# Side-chain changes in a nanobody against Oceanospirillum acylphosphatase

A loop tryptophan, with arginines and lysines nearby, marks the site studied here on acylphosphatase from Oceanospirillum. The binder is a 118-residue nanobody. All structures and binding outcomes are computed rather than measured.

Target sequence: MQSIAKIALVKGRVQGVWYRKNTQQQALKLGLTGWAMNRKDGSVEVYAQGSNDAVDSLMQWLWKGSPLSRVDHVSIEQAEPVDITSFEVR

Starting design: ELQLVESGGGLVQAGGSLTVSCAASGRSISGYYMGWSRQAPGKERELVAVINLGGIPSYADTVKGRFTISRDNAKNTLYLQMNSLKPEDTAMYYCAAEPPYAGDDLYWGQGTQVTVSG

The two are predicted to dock like this:
Amino acid sequence: MQSIAKIALVKGRVQGVWYRKNTQQQALKLGLTGWAMNRKDGSVEVYAQGSNDAVDSLMQWLWKGSPLSRVDHVSIEQAEPVDITSFEVR
Amino acid sequence: ELQLVESGGGLVQAGGSLTVSCAASGRSISGYYMGWSRQAPGKERELVAVINLGGIPSYADTVKGRFTISRDNAKNTLYLQMNSLKPEDTAMYYCAAEPPYAGDDLYWGQGTQVTVSG
């Protein structure tokens, strides 16, 4: 079974609203590894790897985000898998 | 290490008001995103209000216009003023701190119980 990886950049009111933690919780439910990281420009970077269906499910969920977030845009690109075993908040 | 201790919970009648406080120690809250969550029996923890580093609040729709979050960095304390309380506001209220960049998980307090009787 080959893992795929995608990286997303999430823009909006997405920092300070528990977005990264909610992303981690969702990713773990889907069996994904990767990270959610606050960038200095106010966006959240989300890298996820795992099955195609699980990665795509997370990418769709990013538009919802945490309860108090306002997601204005999600850009998604293919990424290369990395050797990680967790989903981290960075 | 940042530690958070909530207080001020209690029993209040519907329509009443109550303020809960979150005293922080070990580190200043000035560098953290702060917020309040609540958990009613049998339910998942629900984010209620957050306040950013610049003091700008955001609220869940269920509490907008009734609840006010504030922070006092000099006292290292976070507040939640709750007005027009309803029985559905009954929950354990938790203070939380989120570091803005890489590192630790969320910091949580132990909670303070708010019970609203009809």

Residues are numbered sequentially along each chain, not by an antibody scheme. Each trial alters the working design, the best variant up to that point.

Trial 1. P100->Y changes a CDR3 proline whose backbone hydrogen-bonds to target N38. Versus the working design, the variant is predicted to be about as good a binder, and it is not kept. Y100 makes the same bond, which probably depends little on the side chain.

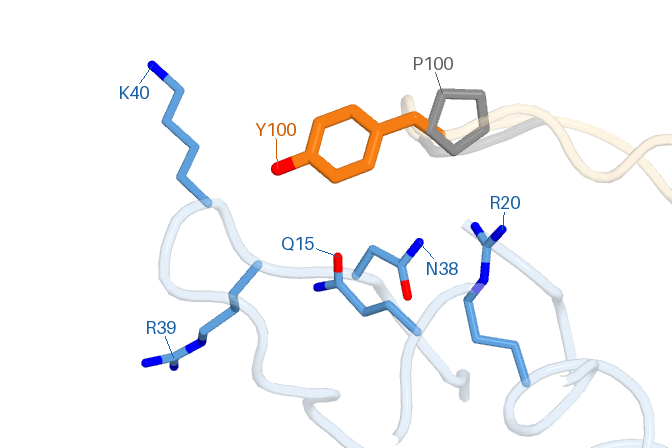
P100->Y near target Q15, R20, N38, R39 and K40, with the old side chain gray, the new one orange and target residues blue. Here and below, any dashes link polar atoms that lie close in one sampled model; the text follows the consensus of the predictions, so the two can differ.

Trial 2. Y101->M replaces a CDR3 ring that lies against target N38 and K40. Modelled binding is on par with that of the working design, so Y101 stays. Methionine retains only the N38 contact, suggesting that packing against K40 adds little.

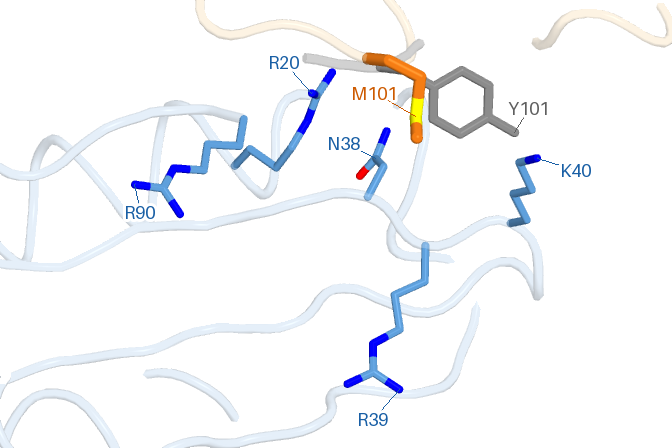
Y101->M near target R20, N38, R39, K40 and R90.

Trial 3. A102->Y enlarges a CDR3 residue that only grazes target R20 and R90. Predicted affinity, set against the working design, comes out even, and the change is dropped. Tyrosine remains just as marginal to both arginines, so its bulk apparently goes unused.

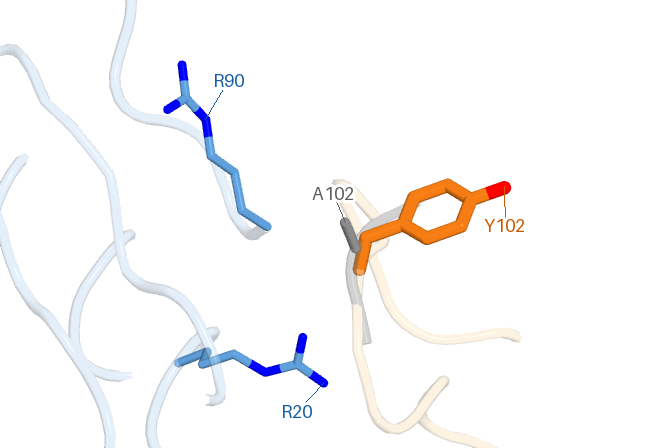
A102->Y near target R20 and R90.

Trial 4. Y59->R puts a charge at a CDR2 position in faint contact with target L68. The variant is expected to bind about as well as the working design, which is retained. Arginine also scarcely reaches L68, consistent with a position at the rim of the interface.

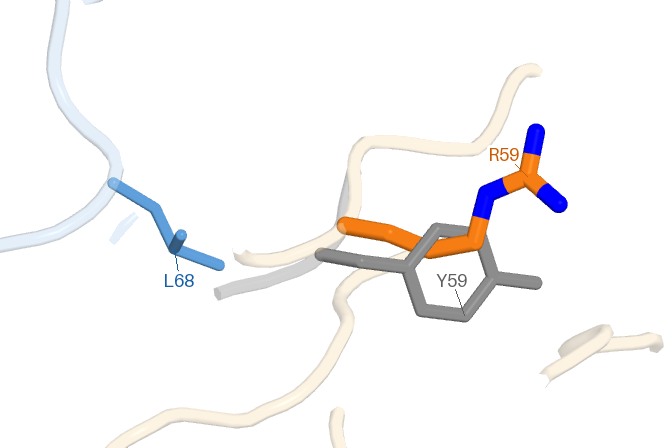
Y59->R beside target L68.

Trial 5. V50->N swaps a CDR2 valine resting against target L68 for a polar amide. Computed binding is weaker than that of the working design, and V50 stays. The variant has no reliable modelled pose, but an amide is probably a poor partner for leucine, whose side chain offers no hydrogen bonds.

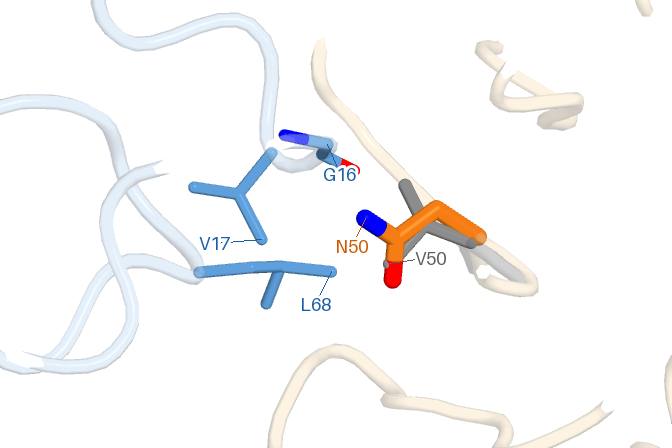
V50->N, laid onto the earlier design's pose, near target G16, V17 and L68.

Trial 6. E98->V replaces a CDR3 glutamate that lies against target W18 and forms a salt bridge with target R20. Predicted affinity comes out behind that of the working design, so E98 stays. The new contacts are uncertain, but valine cannot pair with the arginine's charge, which is a likely cause.

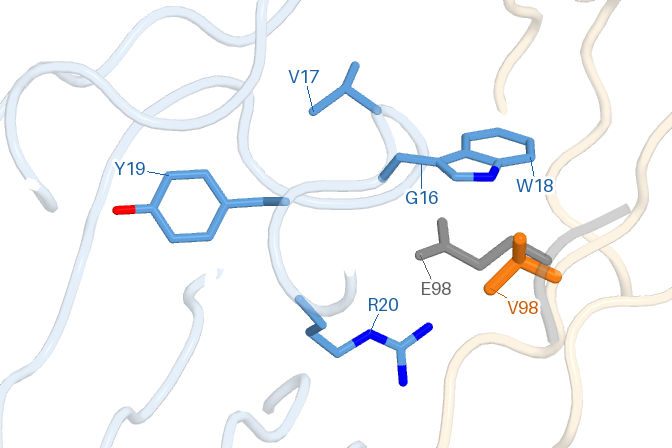
E98->V near target G16, V17, W18, Y19 and R20.

Trial 7. Y33->V shortens a CDR1 side chain that covers target Q15 and G16. Versus the working design, the variant is predicted to be the weaker binder and is set aside. It cannot be placed with confidence. Glycine leaves the target backbone open to a flat ring, and valine may be too short to cover it.

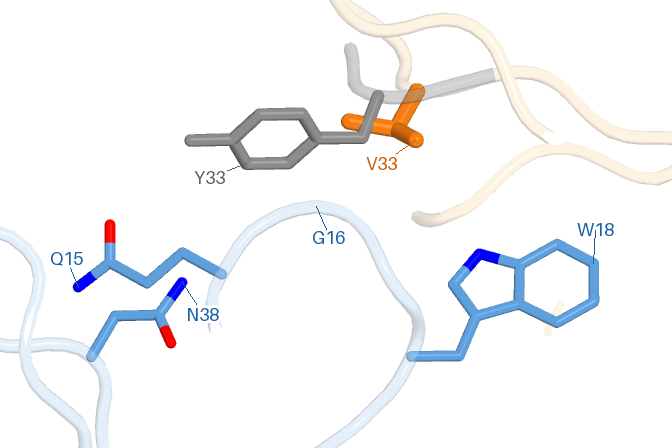
Y33->V near target Q15, G16, W18 and N38.

Trial 8. A102->V adds branching to the CDR3 alanine that skims target R20 and R90. Modelled binding is far stronger than that of the working design, and the change is carried forward. The V102 backbone now hydrogen-bonds to R20. Valine, unlike alanine or tyrosine, branches next to the main chain, which may hold the loop in a shape suited to that bond.

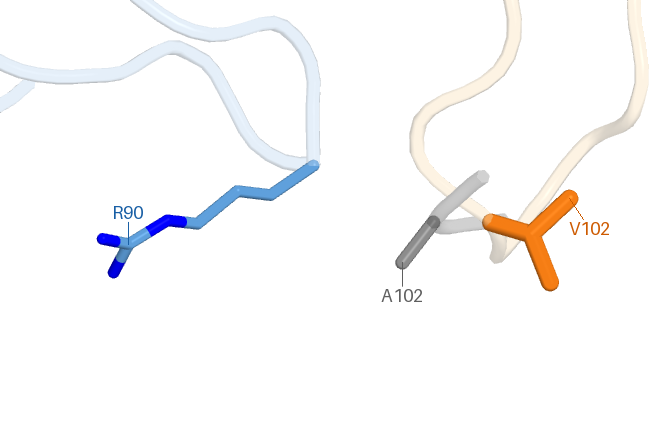
A102->V beside target R90.

Trial 9. S58->V replaces a CDR2 serine that hardly reaches target R13 and L68. Predicted affinity comes out ahead, and V58 joins V102 in the working design. Valine packs against both target residues, probably because its methyl groups suit the leucine and the hydrocarbon stem of the arginine better than a hydroxyl does.

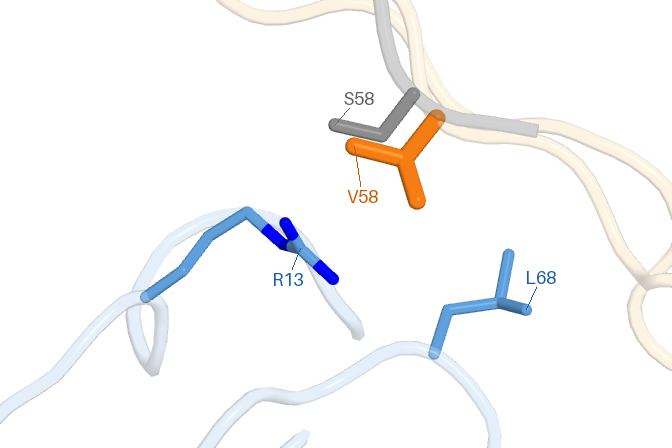
S58->V near target R13 and L68.

Trial 10. P99->A removes the ring from a CDR3 residue whose backbone hydrogen-bonds to target R20. Versus the working design, the variant is expected to be the stronger binder, and A99 is adopted. The bond persists, and the backbone of binder P100 gains its own bond to R20. Releasing the proline constraint may let the loop settle around the arginine.

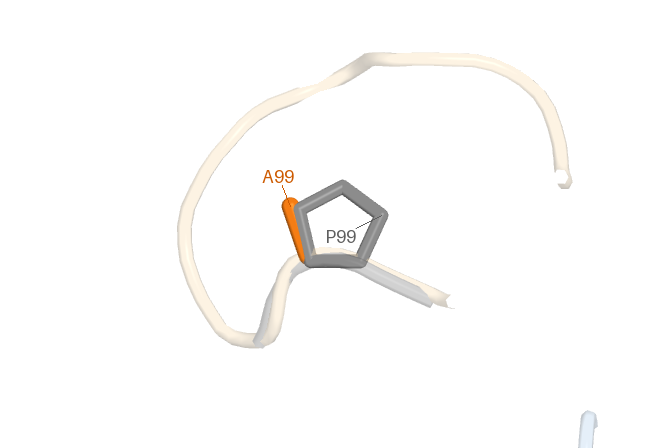
P99->A, with no target residue close enough to be drawn.

Trial 11. V50->I adds one carbon to the CDR2 side chain that meets target L68. Computed binding is far weaker than that of the working design, so V50 remains. Isoleucine touches target V17 as well as L68, so the contacts alone do not explain the loss. The space may be too tight for the larger residue.

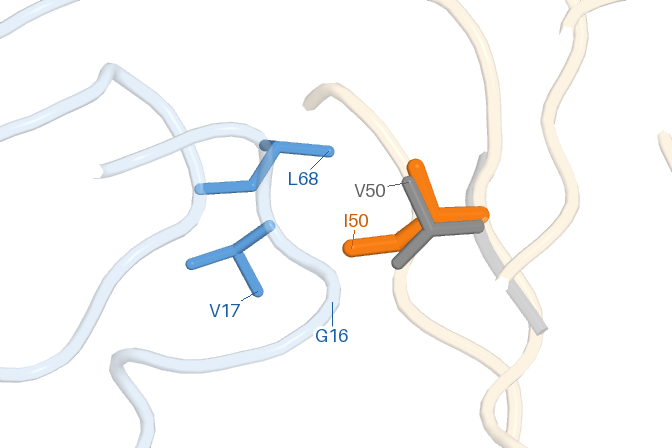
V50->I near target G16, V17 and L68.

Trial 12. V58->D puts an acid in place of the CDR2 valine lying against target R13 and L68. Predicted affinity, set against the working design, comes out far behind, and V58 stays. No dependable pose emerges. Aspartate could in principle pair with R13, but the cost of burying a charge beside L68 probably dominates.

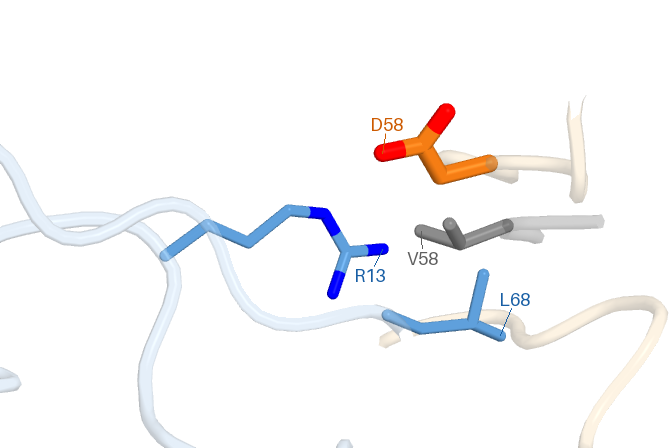
V58->D near target R13 and L68.

Trial 13. G103->P replaces a CDR3 glycine that brushes target V89 and R90. The variant is predicted to be a weaker binder than the working design and is dropped. Proline packs against R90, an added contact that does not account for the result. The loop may need a backbone shape that glycine allows and proline forbids.

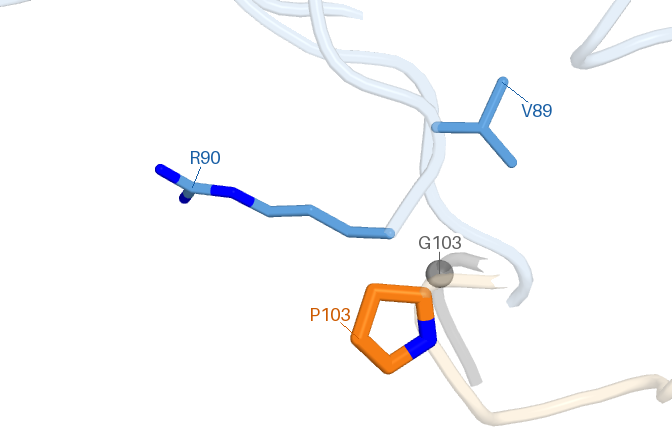
G103->P near target V89 and R90.

Trial 14. V50->N again places an amide at the contact with target L68, now alongside binder V58, A99 and V102. Modelled binding is far weaker than that of the working design, which keeps V50. The pose is again unresolved, and the intervening changes do not appear to relieve the need for a nonpolar residue here.

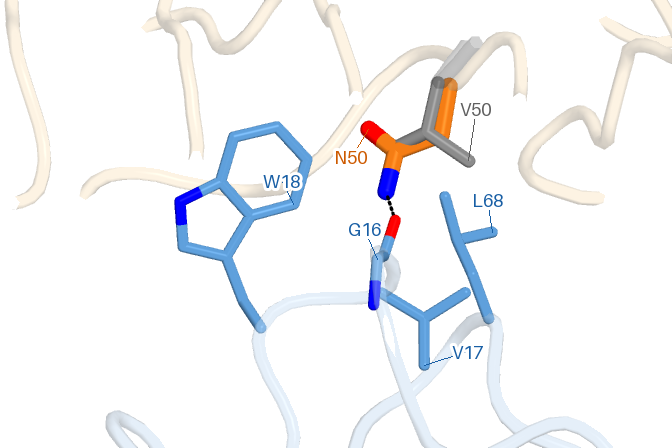
V50->N near target G16, V17, W18 and L68.

Trial 15. Y101->F removes the hydroxyl from the CDR3 ring that rests on target N38 and K40. Predicted affinity comes out even with the working design, so Y101 stays. Phenylalanine keeps both contacts, although binder P100 loses its backbone bond to target R20. Neither the hydroxyl nor that bond seems essential, so the bond may not fully explain trial 10.

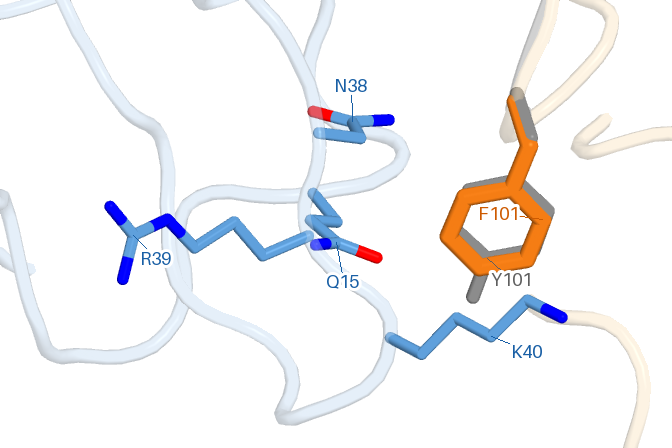
Y101->F near target Q15, N38, R39 and K40.

Trial 16. E98->Y substitutes an aromatic ring for the CDR3 glutamate, which now packs against target W18 and R20 while keeping its salt bridge. Versus the working design, the variant is predicted to be by far the weaker binder, and E98 is retained. Its contacts cannot be assigned reliably. Both valine and tyrosine fall short here, which points to the lost charge, though shape may also matter.

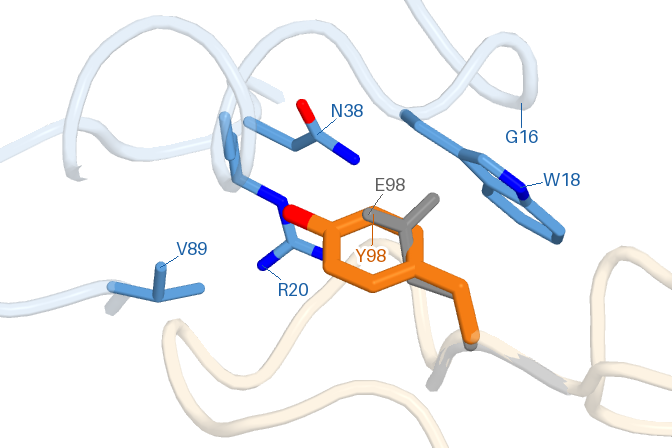
E98->Y, laid onto the earlier design's pose, near target G16, W18, R20, N38 and V89.

The best design overall carries S58->V, P99->A and A102->V. It is predicted to bind far more strongly than the starting design, and its interface is modelled with confidence.

Final design: ELQLVESGGGLVQAGGSLTVSCAASGRSISGYYMGWSRQAPGKERELVAVINLGGIPVYADTVKGRFTISRDNAKNTLYLQMNSLKPEDTAMYYCAAEAPYVGDDLYWGQGTQVTVSG

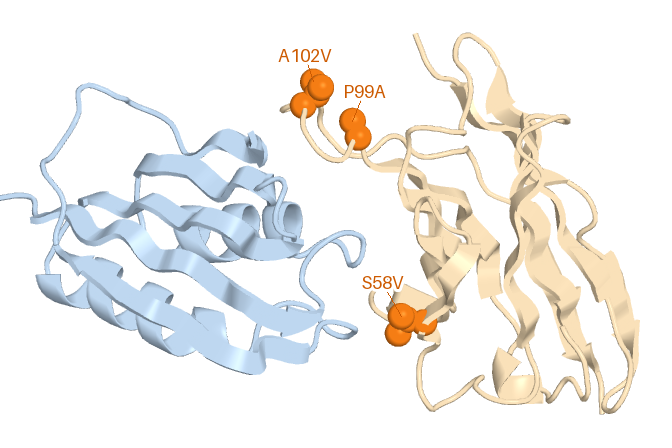
The final complex, with the target pale blue, the binder pale orange and the side chains that differ from the start as orange spheres.

The predictions favor a binder that engages target R20 through both charge and backbone, with glutamate at 98 and main-chain hydrogen bonds from 99, 100 and 102. Alanine at 99, valine at 102 and glycine at 103 are preferred, probably for the loop shape they allow. Target L68 calls for compact nonpolar partners, here valines at binder positions 50 and 58. Binder Y33 covers target Q15 and G16 and, in the final model, hydrogen-bonds to Q15.

Binder L47, A96 and L106 join E98 around target W18, and binder D105 forms a salt bridge with target K21, although of these only E98 is varied. Binder positions 59, 100 and 101 tolerate the replacements tried, without predicted gain. The predictions disfavor removing the acid at 98, trading the ring at 33 for a short side chain, adding polarity or bulk at 50, placing an acid at 58, and using proline at 99 or 103.